# Fitting an antibody Fv to a MarR family regulator

A tryptophan on a β-strand is the most distinctive residue of the site considered here, its broad indole ring set among tyrosines, arginines and acidic side chains. The target is a MarR family transcriptional regulator from Actinomycetes, possibly just one domain of the protein.

Target sequence: MDTDERRLTTKEAAAAAGMTPGGWRSMVSRGSGPLPDGRYDERTPWWYESTVQRFKASRRSRGRPRKAE

The binder is an antibody Fv, made of a heavy and a light variable domain.

Starting design: VH: QVQLQESGPGLVKPSETLSLTCTVSGYSISRNDDFGWIRQPPGKGLEWIGSIFLKTITYYNPSLKTRVTISVDTSKNQFSLKLSSVTAADTAVYYCARILVIVTRGRRFNDDIFDIWGQGTMVTVSS VL: QSALTQPPSASGSPGQSVTISCTGTSSNVGGGYGVSWYQQHPGKAPKLMIYEDSKRESGVPDRFSGSKSGNTASLTVSGLQAEDEADYYCSSYTRSGIFVFGGGTKLTVL

Folding the sequences together gives this model.
Amino acid sequence: MDTDERRLTTKEAAAAAGMTPGGWRSMVSRGSGPLPDGRYDERTPWWYESTVQRFKASRRSRGRPRKAE
Amino acid sequence: QVQLQESGPGLVKPSETLSLTCTVSGYSISRNDDFGWIRQPPGKGLEWIGSIFLKTITYYNPSLKTRVTISVDTSKNQFSLKLSSVTAADTAVYYCARILVIVTRGRRFNDDIFDIWGQGTMVTVSS
Amino acid sequence: QSALTQPPSASGSPGQSVTISCTGTSSNVGGGYGVSWYQQHPGKAPKLMIYEDSKRESGVPDRFSGSKSGNTASLTVSGLQAEDEADYYCSSYTRSGIFVFGGGTKLTVL
């Protein structure tokens, strides 16, 4: 069971990080967010849940997102 | 141990909707399970119909996409295919299959494979 | 058109090698997408043999090998045996998430 880890869509990754989907997409496109772990097509990235959690942990020392949308 | 089994009517009338169900046994479908439908007209090659990822992300063969719906029902441990407005050209053996999403560093996209197949079910479209 | 092109048939004698080609475009085979190969015996469901161009699925004999150069992938069956007589399909994805199979190649063992 090498990769049973939950794969998150943009919407789910954003929610897990306390952000709106648009904010998440913008942050990732600017290179400020975690690189996607894979893509279903050129416009449909996904992240492992652990990738988003590690990103959240690394950002707590600077402040966390104030609202989700 | 893991098995997929197609079920549904073997005969469908023209203009009606072909409806098939694939029952998964050997484990319980979770959100992170991915599936596809493939068909094969008699004496012809394999044709991908569509795939569903994470219960909600669908991709359909462009030649069929206005007529195809694929869905997952975790409470019944099943996923399904509906193909509307059928004609004789839709006569085929229909296979359900499980998708394994393969992540390889350095690839731009996933490399998805059909690792487990049902035995197939013949559907004839005839009046 | 965007389908993957395979020769309709191929043949070889026992013990020989046969190579089956699968030609696509820069939008699929040549676009950094992995090519897979499926074997289908008459009346049976397809079986995955090769994935990611050259990786063998578990239980597949090492006389089956895959490769890719440019827009063309190849399946080579060496040490040909009678049970290798089957239809073989290549497959790939496109950038839009659309999956395609090749037209299939009937391999005959003479």

Binder residues carry the prefix H: or L: for the heavy or light chain, and target residues, such as that tryptophan, W46, carry none. Numbering runs sequentially along each chain and follows no antibody convention. All structures and binding changes are computational predictions, not observations. Each mutant is made from and compared with the best design so far, called the reference.

## 1. H:N32E + L:R95G

With H:N32E + L:R95G, the binder is predicted to hold the target less firmly. One replacement puts a negative charge in CDR-H1, and the other takes a positive charge out of CDR-L3. Neither the starting design nor the mutant settles into a reliable position on the target, so contacts cannot explain the loss. The starting design remains the reference.

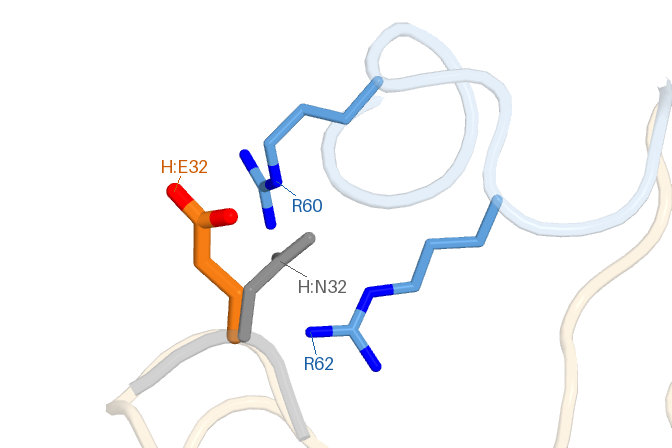
H:N32E near target R60 and R62, with the old binder laid onto the new pose; in the close-ups, the old side chain is gray, the new one orange and target residues blue. Here and below, any dashes link polar atoms that lie close in one sampled model; the text follows the consensus of the predictions, so the two can differ.

## 2. H:N32E

For H:N32E alone, the predicted outcome is a loss of affinity. Again there is no dependable model of the complex to interpret. The result does show that exchanging this amide for a carboxylate is unfavorable in the starting background even when L:R95 is left in place. The reference is unchanged.

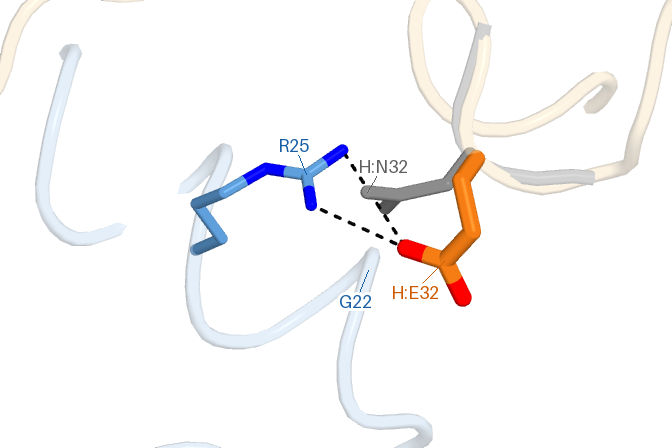
H:N32E near target G22 and R25, with the old binder laid onto the new pose.

## 3. H:Y59F + H:D112F + L:R95G

Applied to the reference, H:Y59F + H:D112F + L:R95G is predicted to favor binding. A well-defined complex now appears. H:F59 in CDR-H2 lies against Y40 and D41, H:F112 in CDR-H3 also meets Y40, and the backbone of L:G95 forms a hydrogen bond with the backbone of E42.

Removing a hydroxyl and a carboxylate plausibly makes the surface around the Y40 ring less costly to bury, while glycine may let CDR-L3 approach the target's main chain. The credit cannot be divided among the replacements, and all three pass into the new reference.

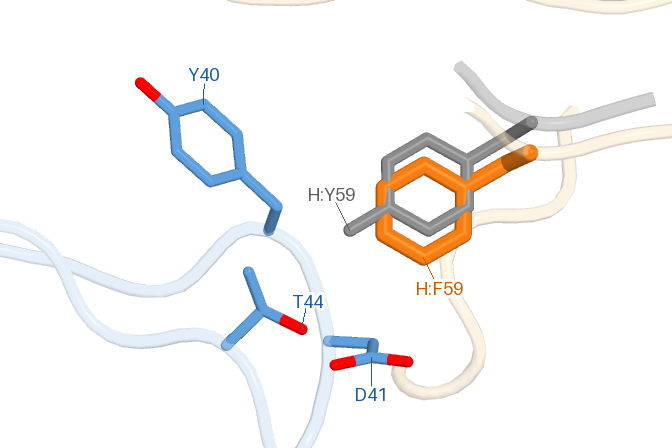
H:Y59F with target Y40, D41 and T44.

## 4. H:R31K + H:V103I + H:F112Y

With H:R31K + H:V103I + H:F112Y, the binder is expected to grip the target less firmly. In the reference, H:R31 of CDR-H1 forms a salt bridge with E12 despite lying near the positive R6. In CDR-H3, H:V103 rests on W46 and H:F112 on Y40. The mutant has no reliable placement.

Each replacement looks conservative, yet lysine lacks arginine's flat guanidinium group, isoleucine needs more room than valine, and tyrosine brings a hydroxyl that needs water or a partner. Any of these could be responsible, and none is kept.

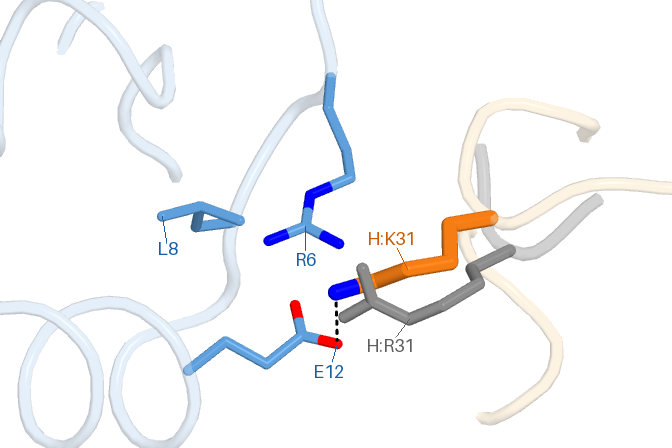
H:R31K with target R6, L8 and E12.

## 5. H:D34Q + H:I57Q + L:Y93A

The predicted outcome of H:D34Q + H:I57Q + L:Y93A is a large loss of affinity. In the reference, H:D34 of CDR-H1 pairs with the charge of R7, and H:I57 of CDR-H2 sits against Y40 and T44. L:Y93 of CDR-L3 both leans on Y40 and hydrogen-bonds to its backbone.

The mutant gives up a charge, a hydrophobic side chain and an aromatic ring at once, and the model can no longer place it with confidence. Their separate costs are unknown, and the reference stands.

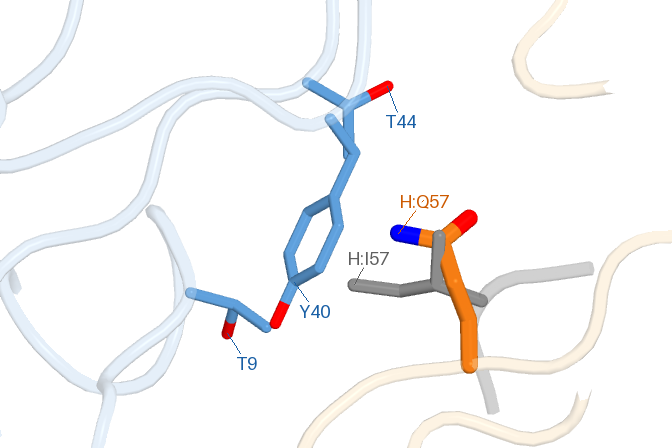
H:I57Q with target T9, Y40 and T44.

## 6. L:Y93F

Applied to the reference, L:Y93F is roughly neutral for predicted binding. Without the hydroxyl, the hydrogen bond to the Y40 backbone disappears and the ring only grazes Y40. Elsewhere, H:V101 comes into contact with W46.

Either the hydrogen bond is worth little, as is common when water can take a partner's place, or the new packing compensates for it. The tyrosine is retained.

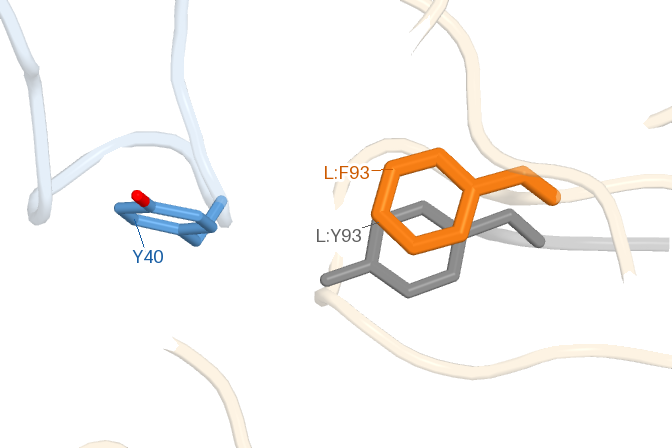
L:Y93F with target Y40.

## 7. H:N32E + H:N110A

With H:N32E + H:N110A, the binder is predicted to hold the target much more firmly. H:N32 lies against R6 and hydrogen-bonds to the backbones of E5 and R7. Glutamate keeps the packing on R6 and the hydrogen bonding with R7, but loses the link to E5. In CDR-H3, H:N110 hydrogen-bonds to W46 and the R39 backbone, whereas alanine simply packs against W46. H:V101 also moves its contact from R7 to W46.

A small nonpolar group may suit the indole better than an amide does. Glutamate may suit the positive surroundings of R6 and R7, although it forms no salt bridge. H:N32E is unfavorable in mutant 2, so either its effect depends on the background or H:N110A outweighs it. Both replacements enter the new reference.

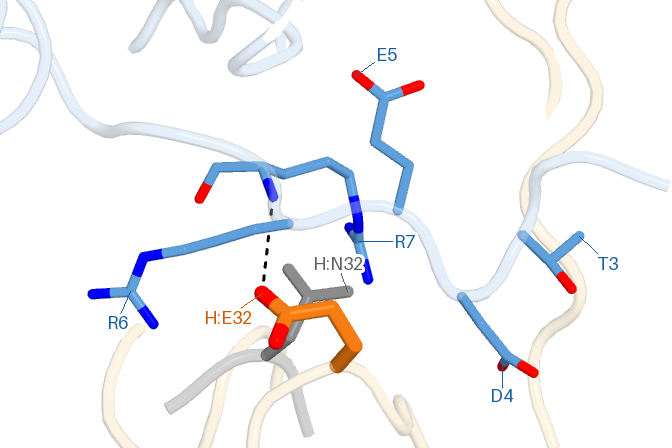
H:N32E beside target T3, D4, E5, R6 and R7.

## 8. H:F59K

For H:F59K, the model predicts a large loss of affinity. Phenylalanine covers both Y40 and D41, while lysine still touches Y40 and forms a salt bridge with D41. L:Y33 gains a hydrogen bond to the R39 backbone, and H:V103 loses touch with W46.

This single replacement shows that added polar contacts need not pay. A flexible, charged chain is costly to immobilize and strip of water, and it probably fills this space less well than a flat ring. H:F59 stays.

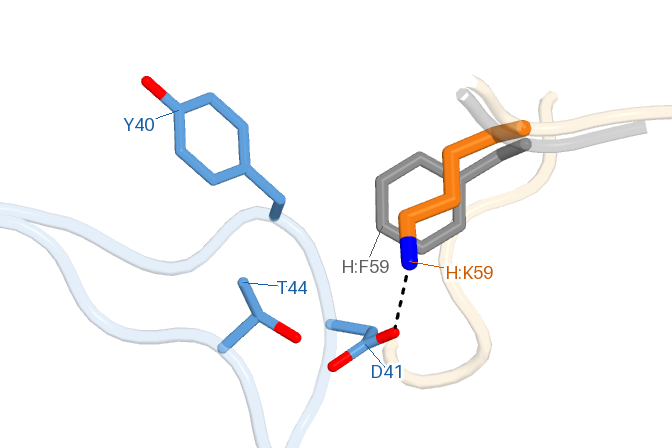
H:F59K with target Y40, D41 and T44.

## 9. H:E32G + H:F53E + H:F59W

Applied to the reference, H:E32G + H:F53E + H:F59W strongly disfavors binding in the model. H:E32G removes the side chain lying along R6. H:F53E puts a charge in place of a CDR-H2 ring that contacts Y40, and H:F59W enlarges the ring beside Y40 and D41.

No trustworthy complex emerges. Disruption around Y40 is a reasonable guess, but tryptophan cannot be judged apart from the other replacements. All three are discarded.

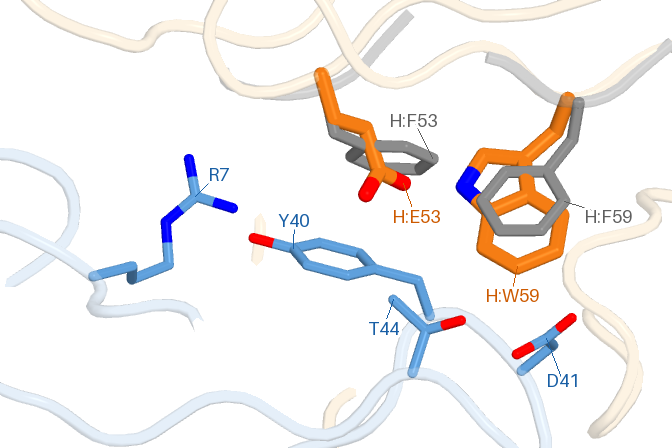
H:F59W and H:F53E with target R7, Y40, D41 and T44, the mutant laid onto the reference's pose.

## 10. H:V101I

With H:V101I, the binder is predicted to hold the target more firmly. Valine at this CDR-H3 position contacts W46, while isoleucine reaches both W46 and R7. H:F112 now touches W46 as well as Y40, and H:V103 loses its contact with W46.

Isoleucine keeps valine's β-branch and adds one carbon, which probably fills space between the indole and the arginine side chain. Because the replacement is made alone, the gain can be assigned to it. This mutant becomes the reference.

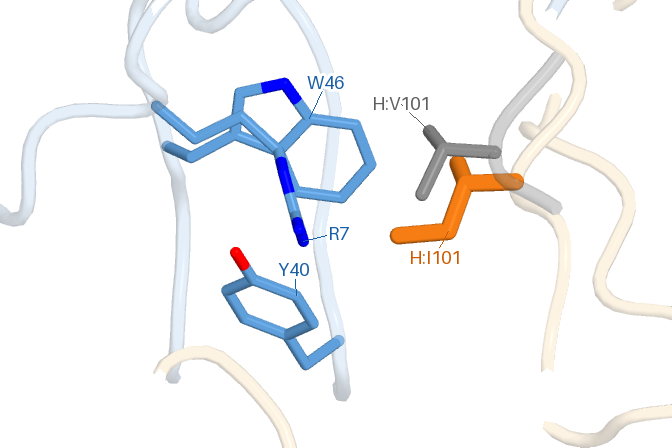
H:V101I with target R7, Y40 and W46.

## 11. H:K55E + L:E57P

The predicted outcome of H:K55E + L:E57P is essentially no change in affinity. Neither position, in CDR-H2 and CDR-L2 respectively, touches the target consistently before or after replacement. That probably explains why a charge reversal and a proline are tolerated together. H:L100 loses its contact with D2 at no evident cost, and the reference is kept.

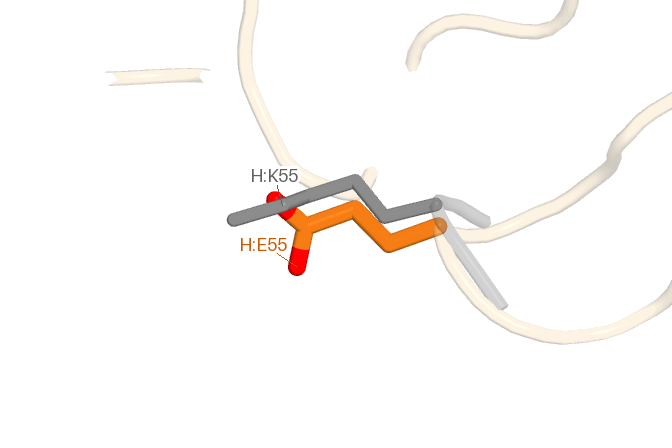
H:K55E, with no target residue close enough to be drawn.

## 12. H:F53H + H:F59R + H:F112L

Applied to the reference, H:F53H + H:F59R + H:F112L is predicted to weaken binding greatly. All three phenylalanines contact Y40 in the reference, with H:F59 also touching D41 and H:F112 touching W46. The mutant binds in a different modelled arrangement, where H:H53 and H:L112 make no lasting contact and H:R59 lies near the like charge of R43.

The rings seem to position the binder as a group, although their individual shares remain unresolved. All three stay.

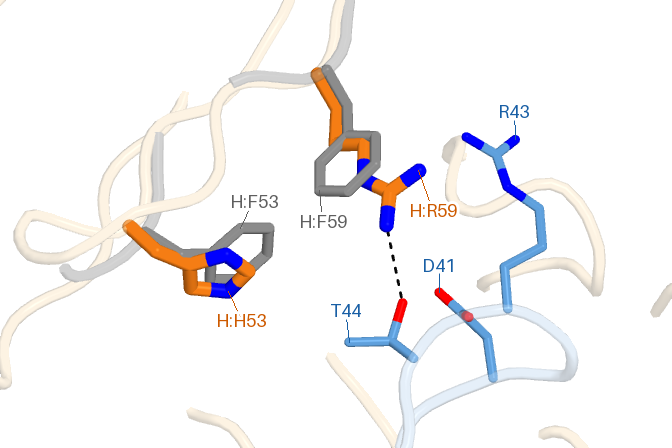
H:F59R and H:F53H with target D41, R43 and T44, the old binder laid onto the new pose.

## 13. H:I57G + H:I101T + L:G97R

With H:I57G + H:I101T + L:G97R, the binder is expected to hold the target far less firmly. Glycine removes the side chain that covers Y40 and T44, and threonine puts a smaller, polar group at the position contacting R7 and W46. In CDR-L3, arginine adds bulk where L:G97 only brushes Y40 and D41.

The mutant's placement is uncertain. Lost packing and crowding are both possible causes, and the reference is unchanged.

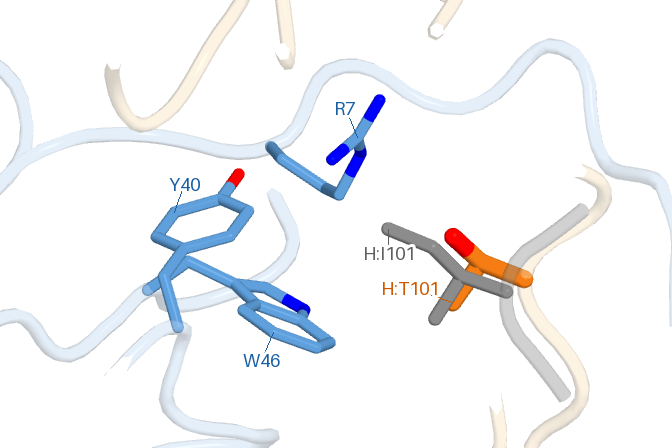
H:I101T with target R7, Y40 and W46, the mutant laid onto the reference's pose.

## 14. H:I113L

For H:I113L, predicted affinity is about the same. Although this CDR-H3 position directly follows H:F112, neither isomer makes a persistent contact with the target, which fits the neutral result. Elsewhere, H:R31 gains packing against R6 and H:L100 parts from D2. The replacement is not adopted.

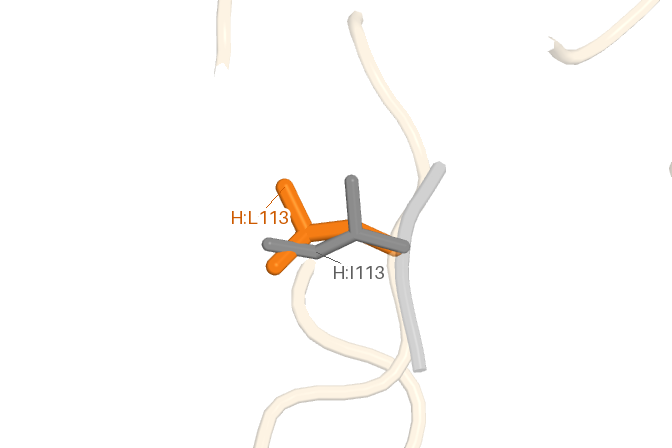
H:I113L, with no target residue near enough to be drawn.

## 15. H:A110P + L:Y93R

Applied to the reference, H:A110P + L:Y93R strongly disfavors predicted binding. In the reference, H:A110 rests on W46, and L:Y93 meets Y40 through packing and a hydrogen bond. The mutant yields no reliable complex.

Proline may distort CDR-H3, and arginine replaces an aromatic ring with a flexible, charged chain. Either could account for the loss, and neither is kept.

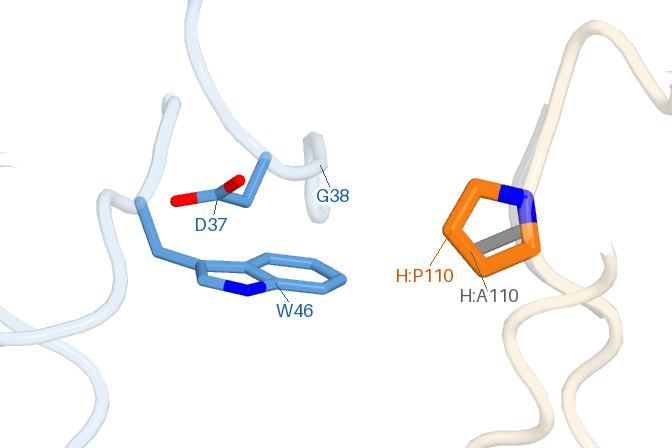
H:A110P with target D37, G38 and W46, the mutant laid onto the reference's pose.

## The final design

The best design is mutant 10, which carries H:N32E + H:Y59F + H:V101I + H:N110A + H:D112F + L:R95G. It is predicted to bind far better than the starting design, and its interface is modelled with confidence.

Final design: VH: QVQLQESGPGLVKPSETLSLTCTVSGYSISREDDFGWIRQPPGKGLEWIGSIFLKTITFYNPSLKTRVTISVDTSKNQFSLKLSSVTAADTAVYYCARILIIVTRGRRFADFIFDIWGQGTMVTVSS VL: QSALTQPPSASGSPGQSVTISCTGTSSNVGGGYGVSWYQQHPGKAPKLMIYEDSKRESGVPDRFSGSKSGNTASLTVSGLQAEDEADYYCSSYTGSGIFVFGGGTKLTVL

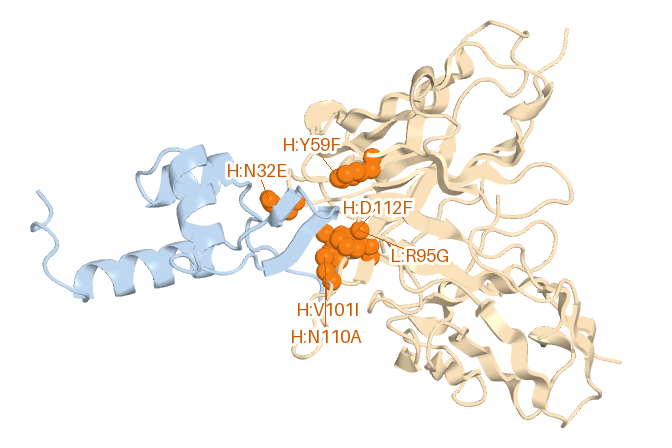
The whole final complex, with the target pale blue, the binder pale orange and the side chains that differ from the start shown as orange spheres.

## What this target wants from a binder

The predictions favor a largely nonpolar surface around Y40 and W46. Y40 is surrounded by the aromatic H:F53, H:F59, H:F112 and L:Y93 and the aliphatic H:L54 and H:I57. W46 is met by H:F112, a small side chain at H:A110 and a branched one at H:I101, where isoleucine outperforms valine. Single replacements support H:F59 and H:I101 most directly and suggest that the L:Y93 hydroxyl is dispensable.

Polar contacts complete the modelled interface. H:D34 pairs with R7, H:R31 pairs with E12, H:E32 lies along R6 and bonds to the R7 backbone, and L:G95 meets the backbone of E42. H:L100 and the framework residue L:Y51 touch the target's N-terminus, while H:K55, H:I113 and L:E57 tolerate the replacements tried.

The predictions argue against trading the H:F59 ring for a positive charge, even to gain a salt bridge with D41. With less certainty, since the replacements come in groups, they also disfavor shrinking the side chains around Y40, making them more polar, or introducing threonine or proline beside W46.